# Optimising a nanobody against the SseB C-terminal domain, edit by edit

The target is the bacterial enhanced serine sensitivity protein SseB C-terminal domain-containing protein, and the binder is a nanobody, numbered sequentially along the chain shown rather than by an antibody scheme.

Target sequence: MHVGLCPPSVPTDALVPALQALFTREPAVRAAYLVEMHRGAERSDVSLMLTLAVTKGSEERLVQLTSLELNSLSPPPAMAVSMTCVSPDAPPPEYCHHGIQFYGT

Starting nanobody: QVQLVESGGGLVQSGDSLRLSCTASGRTVSGFLLGWYRQAPGKRRELVADISSFGATNYADSVKGRFTISRDNTKDTVYLQMNSLKPEDTAVYYCNAFDLREIEDYWGKGTQVTVSS

Computed backbone of the complex, before any changes:
């Protein structure tokens, strides 16, 4: 069963600016990506994967801050948002290329 | 190849607690995104909670404050502590392990949780 990967199909006009504002205040965040994932039978399990490229040792703190920001959104994001971290010193994982980079370079 | 086996489901009354466990075998899942999904009859399967290899947790709004996901990488096991159970929590609960490097998705066969009023 193949996982489907694509850019977000739902509006990000609340989510992206809120996270950009947070990350501007957090130098440990070097980049951020959103990819929509379609998993499971007939790709019916749909979620966004938020990937943060953060400096080593800051993962737990940045995940907590980012989770708080996501939980403060009203209305909540239109689909579930899962989160992971990667090193900013390596190329982003291949799956990130199928979505958008909305922060950093 | 990863195989996932859930346990801990059952029939309980409203207000009760249950703890689900899911153990992976075949290879370590310490680097995977681990999660719990649920599906009630006639409904789509929905994410209940997931936890990254860095300990980042995400919860469905309907379970926030009542459910807690955790993982023990030494046992390749993910847990879901379910407190203050409600009849609407009745569902088959599925364990999921997602390999972000290979973009591979592994699912357990599910464990039934039934909450009576």
């Amino acid at each position: 069963m193949h996982v489907g990967l694509c850019p977000p199909s739902v509006p990000t006009d609340a989510l992206v600016p809120a996270l950009q504002a947070l990350f501007t205040r957090e130098p440990a965040v070097r980049a951020a990506y959103l990819v929509e994932m379609h998993r499971g039978a007939e790709r019916s399990d749909v979620s966004l994967m938020l990937t943060l490229a953060v400096t080593k040792g800051s993962e737990e703190r940045l995940v907590q801050l980012t989770s708080l920001e996501l939980n403060s959104l009203s209305p909540p994001p239109a689909m579930a948002v899962s989160m992971t971290c990667v090193s900013p010193d390596a190329p982003p994982p291949e799956y990130c290329h199928h979505g958008i980079q909305f922060y950093g370079t | 190849q990863v195989q996932l086996v859930e346990s801990g489901g059952g029939l309980v009354q409203s207000g009760d607690s249950l703890r689900l466990s899911c153990t992976a075998s075949g290879r370590t899942v310490s680097g995977f995104l681990l999660g719990w999904y649920r599906q009630a009859p006639g409904k789509r399967r929905e994410l209940v909670a997931d936890i990254s290899s860095f300990g980042a947790t995400n919860y469905a709004d309907s379970v926030k404050g009542r459910f807690t996901i955790s993982r023990d990488n030494t046992k390749d096991t993910v847990y879901l502590q379910m407190n203050s159970l409600k009849p609407e929590d009745t569902a088959v609960y599925y364990c999921n392990a997602f390999d972000l490097r290979e973009i591979e998705d592994y699912w357990g066969k599910g464990t039934q949780v039934t909450v009576s009023s």

All structures and effects below are computed with a structure prediction model, not measured, and real binding may differ.

## CDR3 against Val3 and Tyr95

The mutant p.Ile103Phe changes a CDR3 residue. In the starting design, Ile103 rests against the target's Val3, in a loop, and Tyr95, on a helix. Predicted binding is weaker, so the starting design stays the best design so far. Phe103 keeps Tyr95 and reaches the target's Leu5, but gives up Val3. The rigid aromatic ring may simply suit this mixed surface less well than the smaller aliphatic chain.

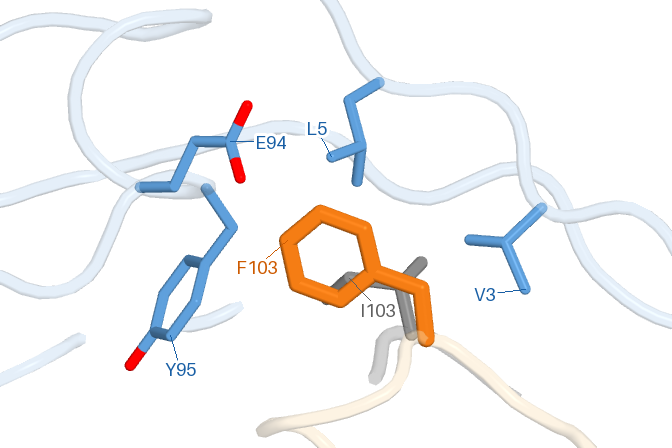
Close-up of p.Ile103Phe, with the old side chain in gray, the new one in orange and the target's residues, including Val3, Leu5 and Tyr95, in blue. Dashes in these pictures mark polar contacts in a single prediction; only those that persist from model to model count as bonds in the text.

## CDR1 and CDR2 over the central strands

p.Leu33Asp is an edit in CDR1, where Leu33 only grazes the target's Met49 and Ser82. With Asp there, predicted binding is weaker, and the edit is dropped. Asp33 makes equally slight contact with Met49 and Thr84. Elsewhere, the binder's Arg45 loses its salt bridge with the target's Asp45, and Asp105 loses its hydrogen bond to the backbone of Gly40. A likely factor is the charge placed beside greasy Met49.

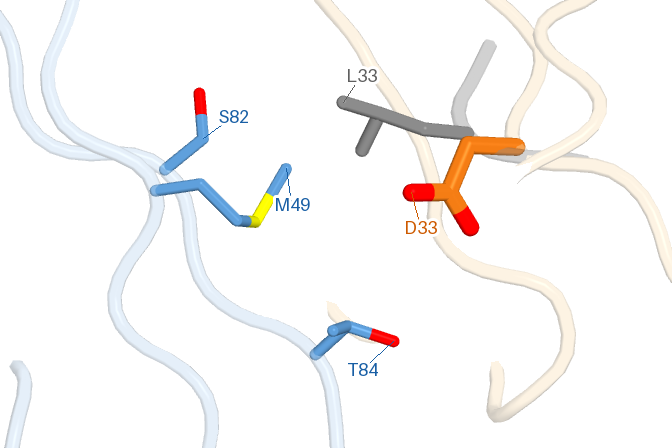
Close-up of p.Leu33Asp beside the target's Met49, Ser82 and Thr84.

In CDR2, Ser52 has light contact with the target's Met83 and Thr84, both on a strand. The mutant p.Ser52Glu puts a longer, charged side chain there. This too gives weaker predicted binding and is not kept. Locally it looks like a gain: Glu52 lies against Ser82 and Met83 and hydrogen-bonds to the backbone of Met83. But Asp105 again loses its bond to Gly40, and holding a negative charge against Met83 may cost more than the new contacts return.

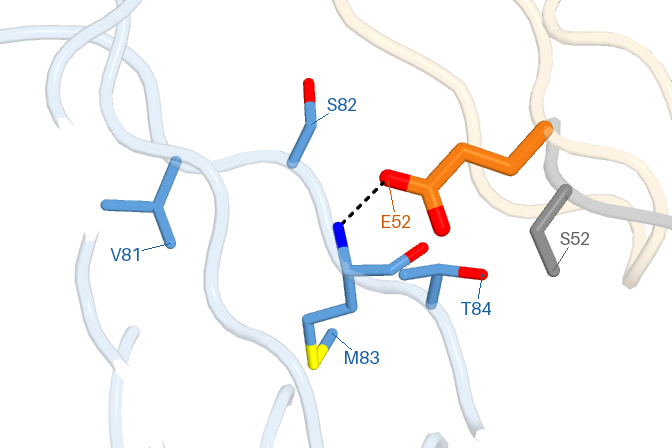
Close-up of p.Ser52Glu near the target's Ser82, Met83 and Thr84.

## CDR3 and CDR2 around Arg39 and Ser82

Back in CDR3, Asp105 sits against the target's Arg39, forms a salt bridge with it, and hydrogen-bonds to the backbone of Gly40. The edit p.Asp105Glu lengthens the side chain but keeps its negative charge. Predicted binding is about the same, so the best design so far keeps Asp. Glu105 holds on to Arg39 and Gly40 and adds contact with Met1, though the salt bridge is no longer seen. Retaining the acidic group is the probable reason so little changes.

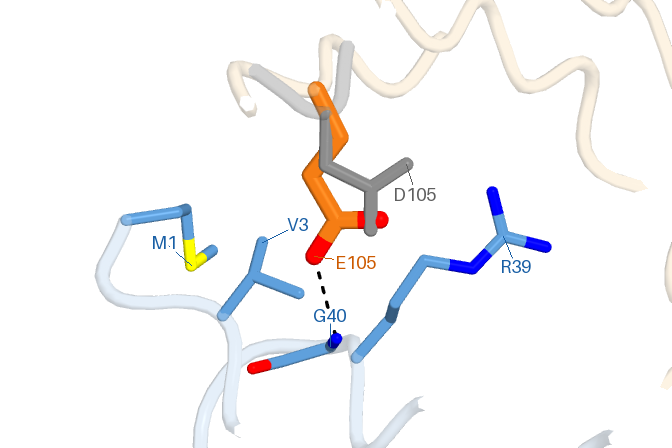
Close-up of p.Asp105Glu with the target's Met1, Arg39 and Gly40.

The mutant p.Leu33Ile/p.Asp50Asn/p.Ile103Tyr combines three edits. Leu33 and Ile103 have the contacts already described, and Asp50, in CDR2, hydrogen-bonds to the target's Ser82. Together they make predicted binding weaker, and none is carried forward. Ile33 settles on Met49, and Tyr103 meets Leu5 and Tyr95, with a hydrogen bond to Tyr95's backbone. Against that, Asn50 barely reaches Ser82, Val3 is lost, and so are the Arg45 salt bridge and the Asp105 bond to Gly40. Losing polar contacts may outweigh the gains, but the edits cannot be separated.

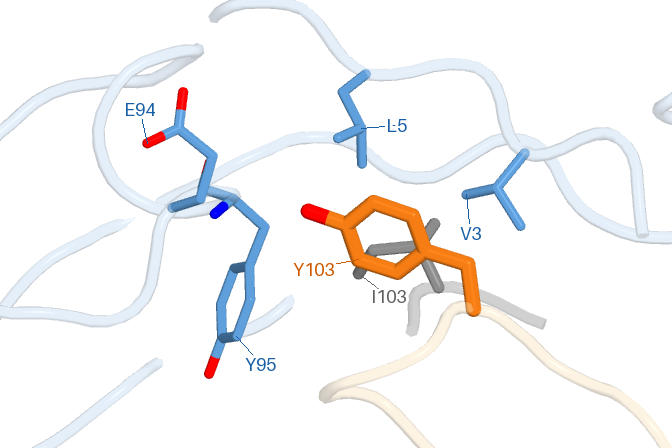
Close-up of p.Ile103Tyr from this mutant, with the target's Val3, Leu5 and Tyr95.

Next comes p.Asp50Trp/p.Ala56Val/p.Asn96Gln. Asp50 bonds to Ser82, Ala56 in CDR2 nestles against the target's helical Val63, and Asn96 in CDR3 hydrogen-bonds to Arg39. Predicted binding is much weaker, and all three edits are discarded. The model finds no dependable placement for the mutant, so there are no new contacts to read. All three side chains grow, and Trp also removes a charge, so crowding is plausible, but no single edit can be blamed.

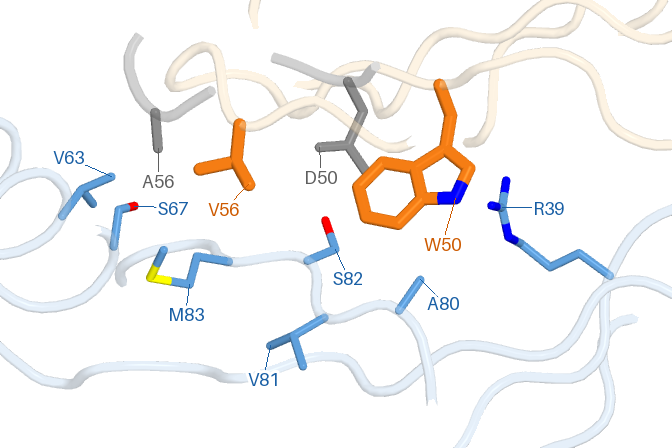
Close-up of p.Asp50Trp and p.Ala56Val near the target's Val63, Ser82 and Met83.

In p.Ser52Asp/p.Leu100Trp/p.Ile103Val, Ser52 is the lightly touching CDR2 residue, Leu100 in CDR3 lies against the target's Met49, Thr84 and Tyr95, and Ile103 covers Val3 and Tyr95. This combination gives weaker predicted binding, leaving the best design so far unchanged. Trp100 keeps all three of Leu100's neighbours, and Val103 even adds Leu5. Asp52 only skims Met83, and Ala56 loses Val63. The contacts give no clear culprit, though a charge near Met83 is a reasonable suspect.

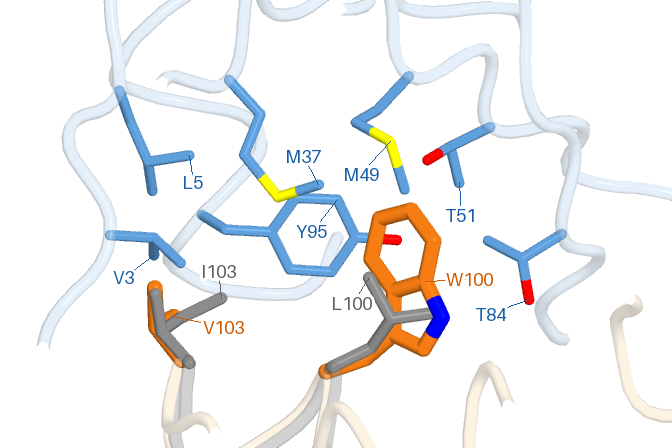
Close-up of p.Leu100Trp and p.Ile103Val among the target's Val3, Leu5, Met49, Thr84 and Tyr95.

The mutant p.Phe54Tyr/p.Asn96Glu/p.Leu100Gly touches three sites. Phe54 in CDR2 covers the target's Glu59 and Cys85, Asn96 bonds to Arg39, and Leu100 fills the space by Met49, Thr84 and Tyr95. Predicted binding is much weaker, and nothing is kept. Again the model cannot place the complex reliably. Gly100 has no side chain to cover that greasy patch, which may contribute, but the edits were made together.

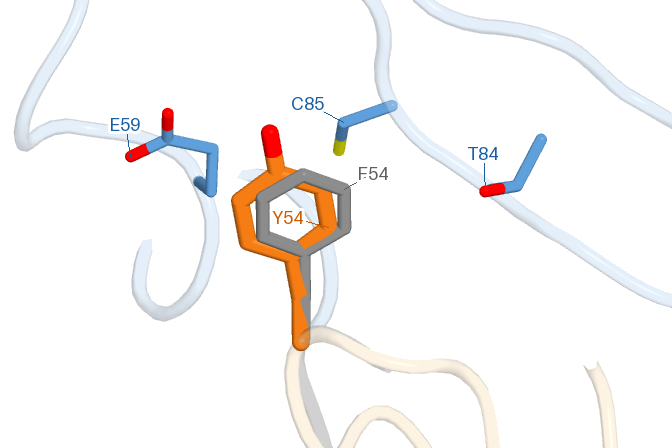
Close-up of p.Phe54Tyr, laid onto the earlier design's pose, beside the target's Glu59, Thr84 and Cys85.

## The charged side of CDR3 at Arg39

p.Asp105Lys returns to the residue that pairs with the target's Arg39 and bonds to Gly40's backbone, this time reversing its charge. Predicted binding is much weaker, and Asp105 stays. No trustworthy pose comes out. The simple inference is repulsion: Lys and Arg39 are both positive, whereas Glu, which kept the negative charge, was tolerated.

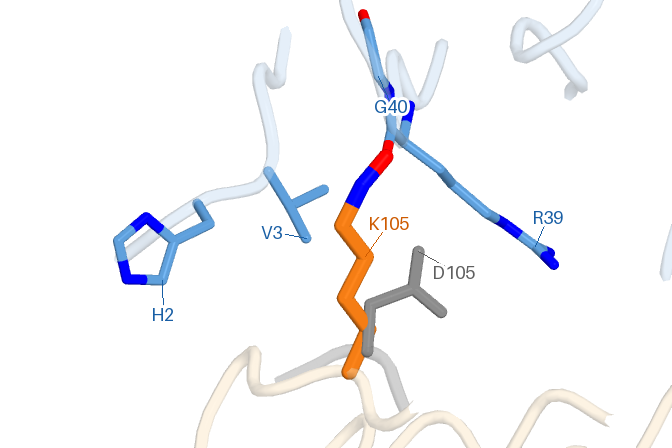
Close-up of p.Asp105Lys near the target's Val3, Arg39 and Gly40.

The mutant p.Asn96Arg alters the other CDR3 residue that hydrogen-bonds to Arg39. On its own, this edit makes predicted binding much weaker, so Asn96 remains. The model does not commit to a position for the complex. Arg is both larger than Asn and positively charged, and either feature could be unwelcome next to the target's Arg39.

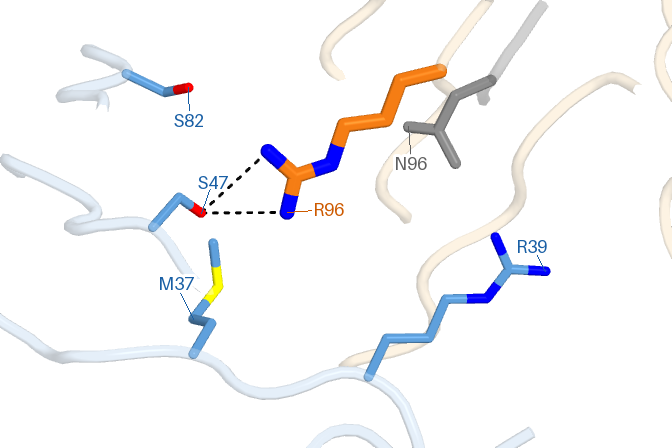
Close-up of p.Asn96Arg with the target's Met37, Arg39 and Ser82.

## CDR2 at Thr84 and Cys85

p.Phe54Asn replaces the CDR2 aromatic that lies over the target's Glu59 and Cys85 with a small polar residue. Predicted binding is stronger, and the edit becomes part of the best design so far. Asn54 stays against Cys85 and hydrogen-bonds to Thr84 and to the backbone of Cys85, while Glu59 is released. A more compact side chain may fit better here, with the hydrogen bonds a possible bonus.

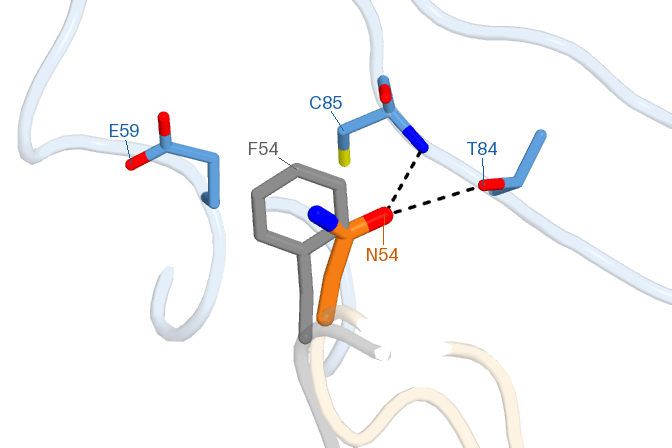
Close-up of p.Phe54Asn with the target's Glu59, Thr84 and Cys85.

The same position is edited again in p.Asn54Trp, starting from Asn54 and its bonds to Thr84 and Cys85. Predicted binding is weaker, so Asn54 stays. Trp54 recovers Glu59 and still bonds to Cys85's backbone, but Thr84 is lost, and the binder's Tyr37 no longer rests on Asp45. As with Phe, a bulky aromatic seems a poorer match for this spot.

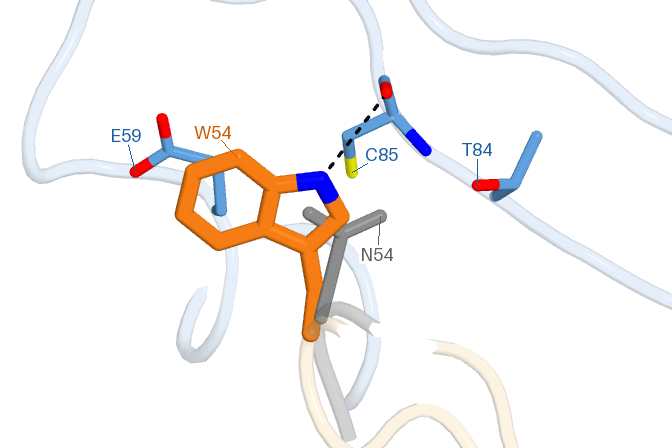
Close-up of p.Asn54Trp with the target's Glu59, Thr84 and Cys85.

## The hydrophobic contacts of CDR3 and CDR2

In p.Ile103Met, the CDR3 residue touching Val3 and Tyr95 becomes a longer, unbranched one. Predicted binding is stronger, and Met103 joins the best design so far. It keeps Val3 and Tyr95 and adds Leu5 and Met37, while Leu100 also gains Met37. Met's flexibility probably lets it follow this uneven greasy surface, where Phe and Tyr gave up Val3.

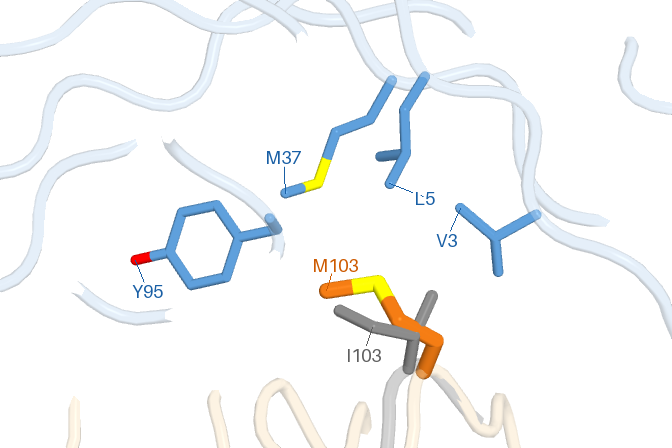
Close-up of p.Ile103Met among the target's Val3, Leu5, Met37 and Tyr95.

p.Asn58Tyr sits at the end of CDR2, where Asn58 lies on the target's Val81 and hydrogen-bonds to its backbone. Here predicted binding is stronger, and Tyr58 is carried forward. The hydrogen bond goes, but the ring now covers both Ala80 and Val81. Broader nonpolar contact is the likely compensation.

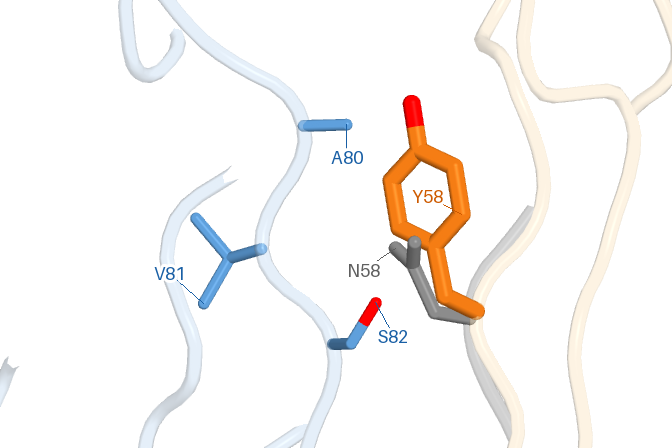
Close-up of p.Asn58Tyr over the target's Ala80 and Val81.

## CDR1 and its neighbours in CDR3 and CDR2

The mutant p.Ser30Lys edits a CDR1 residue with no steady contact with the target. Predicted binding is about the same, and Ser30 is retained. Lys30 finds no lasting partner either, which fits the lack of effect.

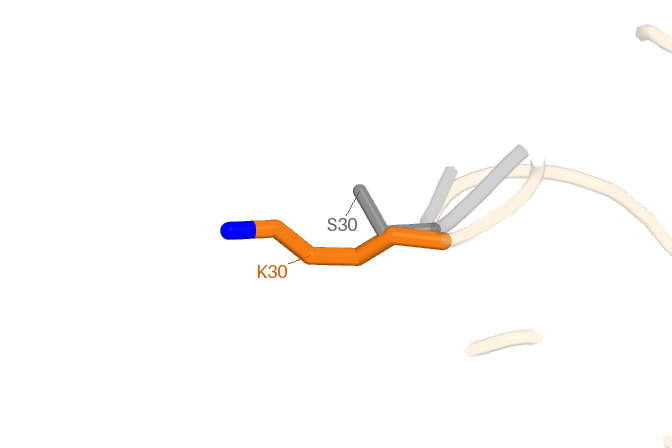
Close-up of p.Ser30Lys, where no target residue is close enough to be drawn.

p.Gly31Thr/p.Phe32Trp/p.Phe98Leu joins two CDR1 residues that do not steadily touch the target with Phe98 in CDR3, which covers Val3, Met37 and Arg39. Predicted binding is stronger, and all three edits enter the best design so far. Thr31 and Trp32 still make no steady contact, and Leu98 keeps only Met37. Leu100 lets go of Met37 and Met49, and Asp105 loses its salt bridge with Arg39. In return, the backbone of Met103 hydrogen-bonds to His2 and to the backbone of Val3, and that of Asp105 bonds to the backbone of Met1. The smaller Leu98 may let CDR3 settle closer to this end of the target, but the edits' shares are unknown.

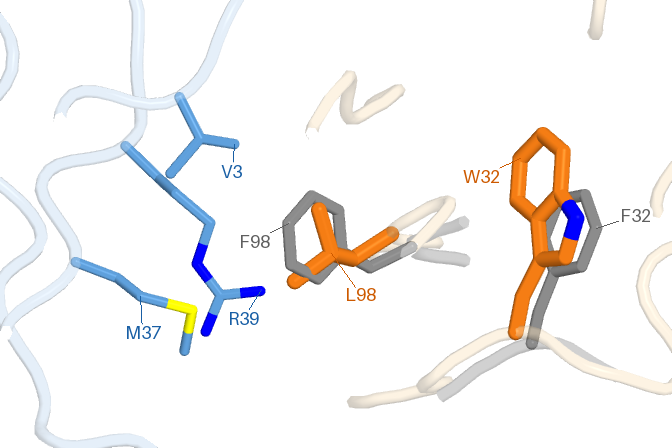
Close-up of p.Phe98Leu and p.Phe32Trp, with the target's Val3, Met37 and Arg39.

With p.Asn54Ile, the CDR2 residue that bonds to Thr84 and to Cys85's backbone becomes purely hydrophobic. Predicted binding is about the same, so Asn54 is kept. Ile54 retains only the contact with Cys85. Its modest size may be enough, which suggests that Asn's hydrogen bonds are not essential.

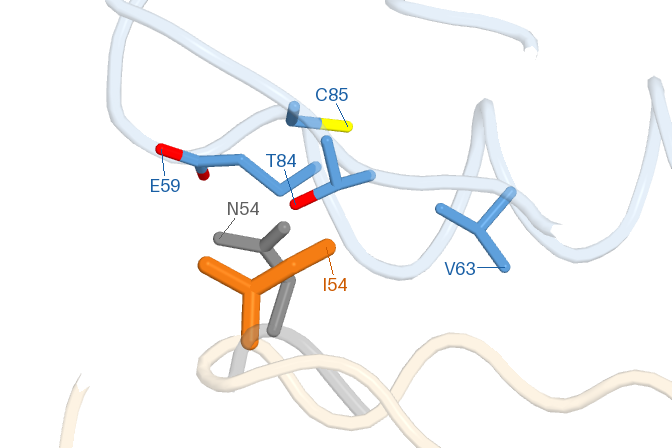
Close-up of p.Asn54Ile near the target's Glu59, Thr84 and Cys85.

## The resulting nanobody

The overall best design carries p.Gly31Thr, p.Phe32Trp, p.Phe54Asn, p.Asn58Tyr, p.Phe98Leu and p.Ile103Met, and its predicted binding is much stronger than that of the start.

Final nanobody: QVQLVESGGGLVQSGDSLRLSCTASGRTVSTWLLGWYRQAPGKRRELVADISSNGATYYADSVKGRFTISRDNTKDTVYLQMNSLKPEDTAVYYCNALDLREMEDYWGKGTQVTVSS

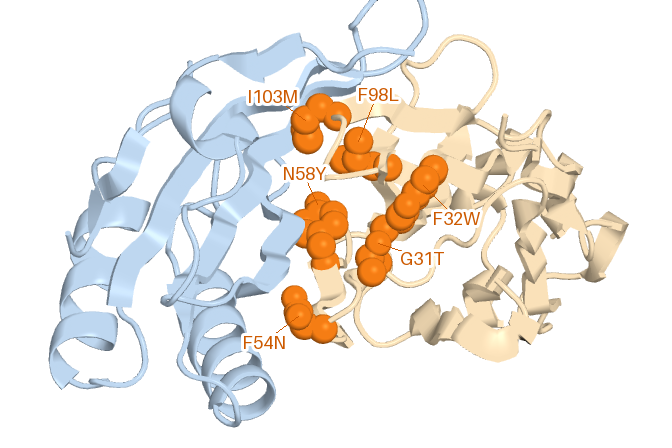
The whole final complex, with the target in pale blue, the binder in pale orange and the side chains that differ from the start as orange spheres.

## What this target wants from a binder

The predictions favor a flexible hydrophobic residue at position 103, over the target's Val3, Leu5, Met37 and Tyr95: Met does better than Ile, and Phe does worse. Next to it, Leu98 and Leu100 add greasy contact, though changes there were only tried in combinations.

Around the target's Arg39, position 105 needs a negative charge: Asp and Glu are predicted to be equivalent, while Lys is very costly. Asn96 is best left alone. Arg fails there by itself, and the larger Gln and Glu appear only in failed combinations.

In CDR2, position 54 favors a modest side chain, polar or not, over a large aromatic, while position 58 rewards Tyr against Ala80 and Val81. Small, uncharged Ser52 looks safest near Met83, and a charge at position 33, by Met49, is best avoided. Asp50 bonds to Ser82 and Ala56 sits by Val63; both are sensible to keep, though neither was tested alone.

The framework helps too: Arg45 pairs with the target's Asp45, Tyr37 bonds to Arg39, and Lys64 bonds to Asn71. None of these was edited, so their importance is inferred from contacts only. The same caution applies to the CDR1 edits, whose contribution cannot be separated from that of Leu98.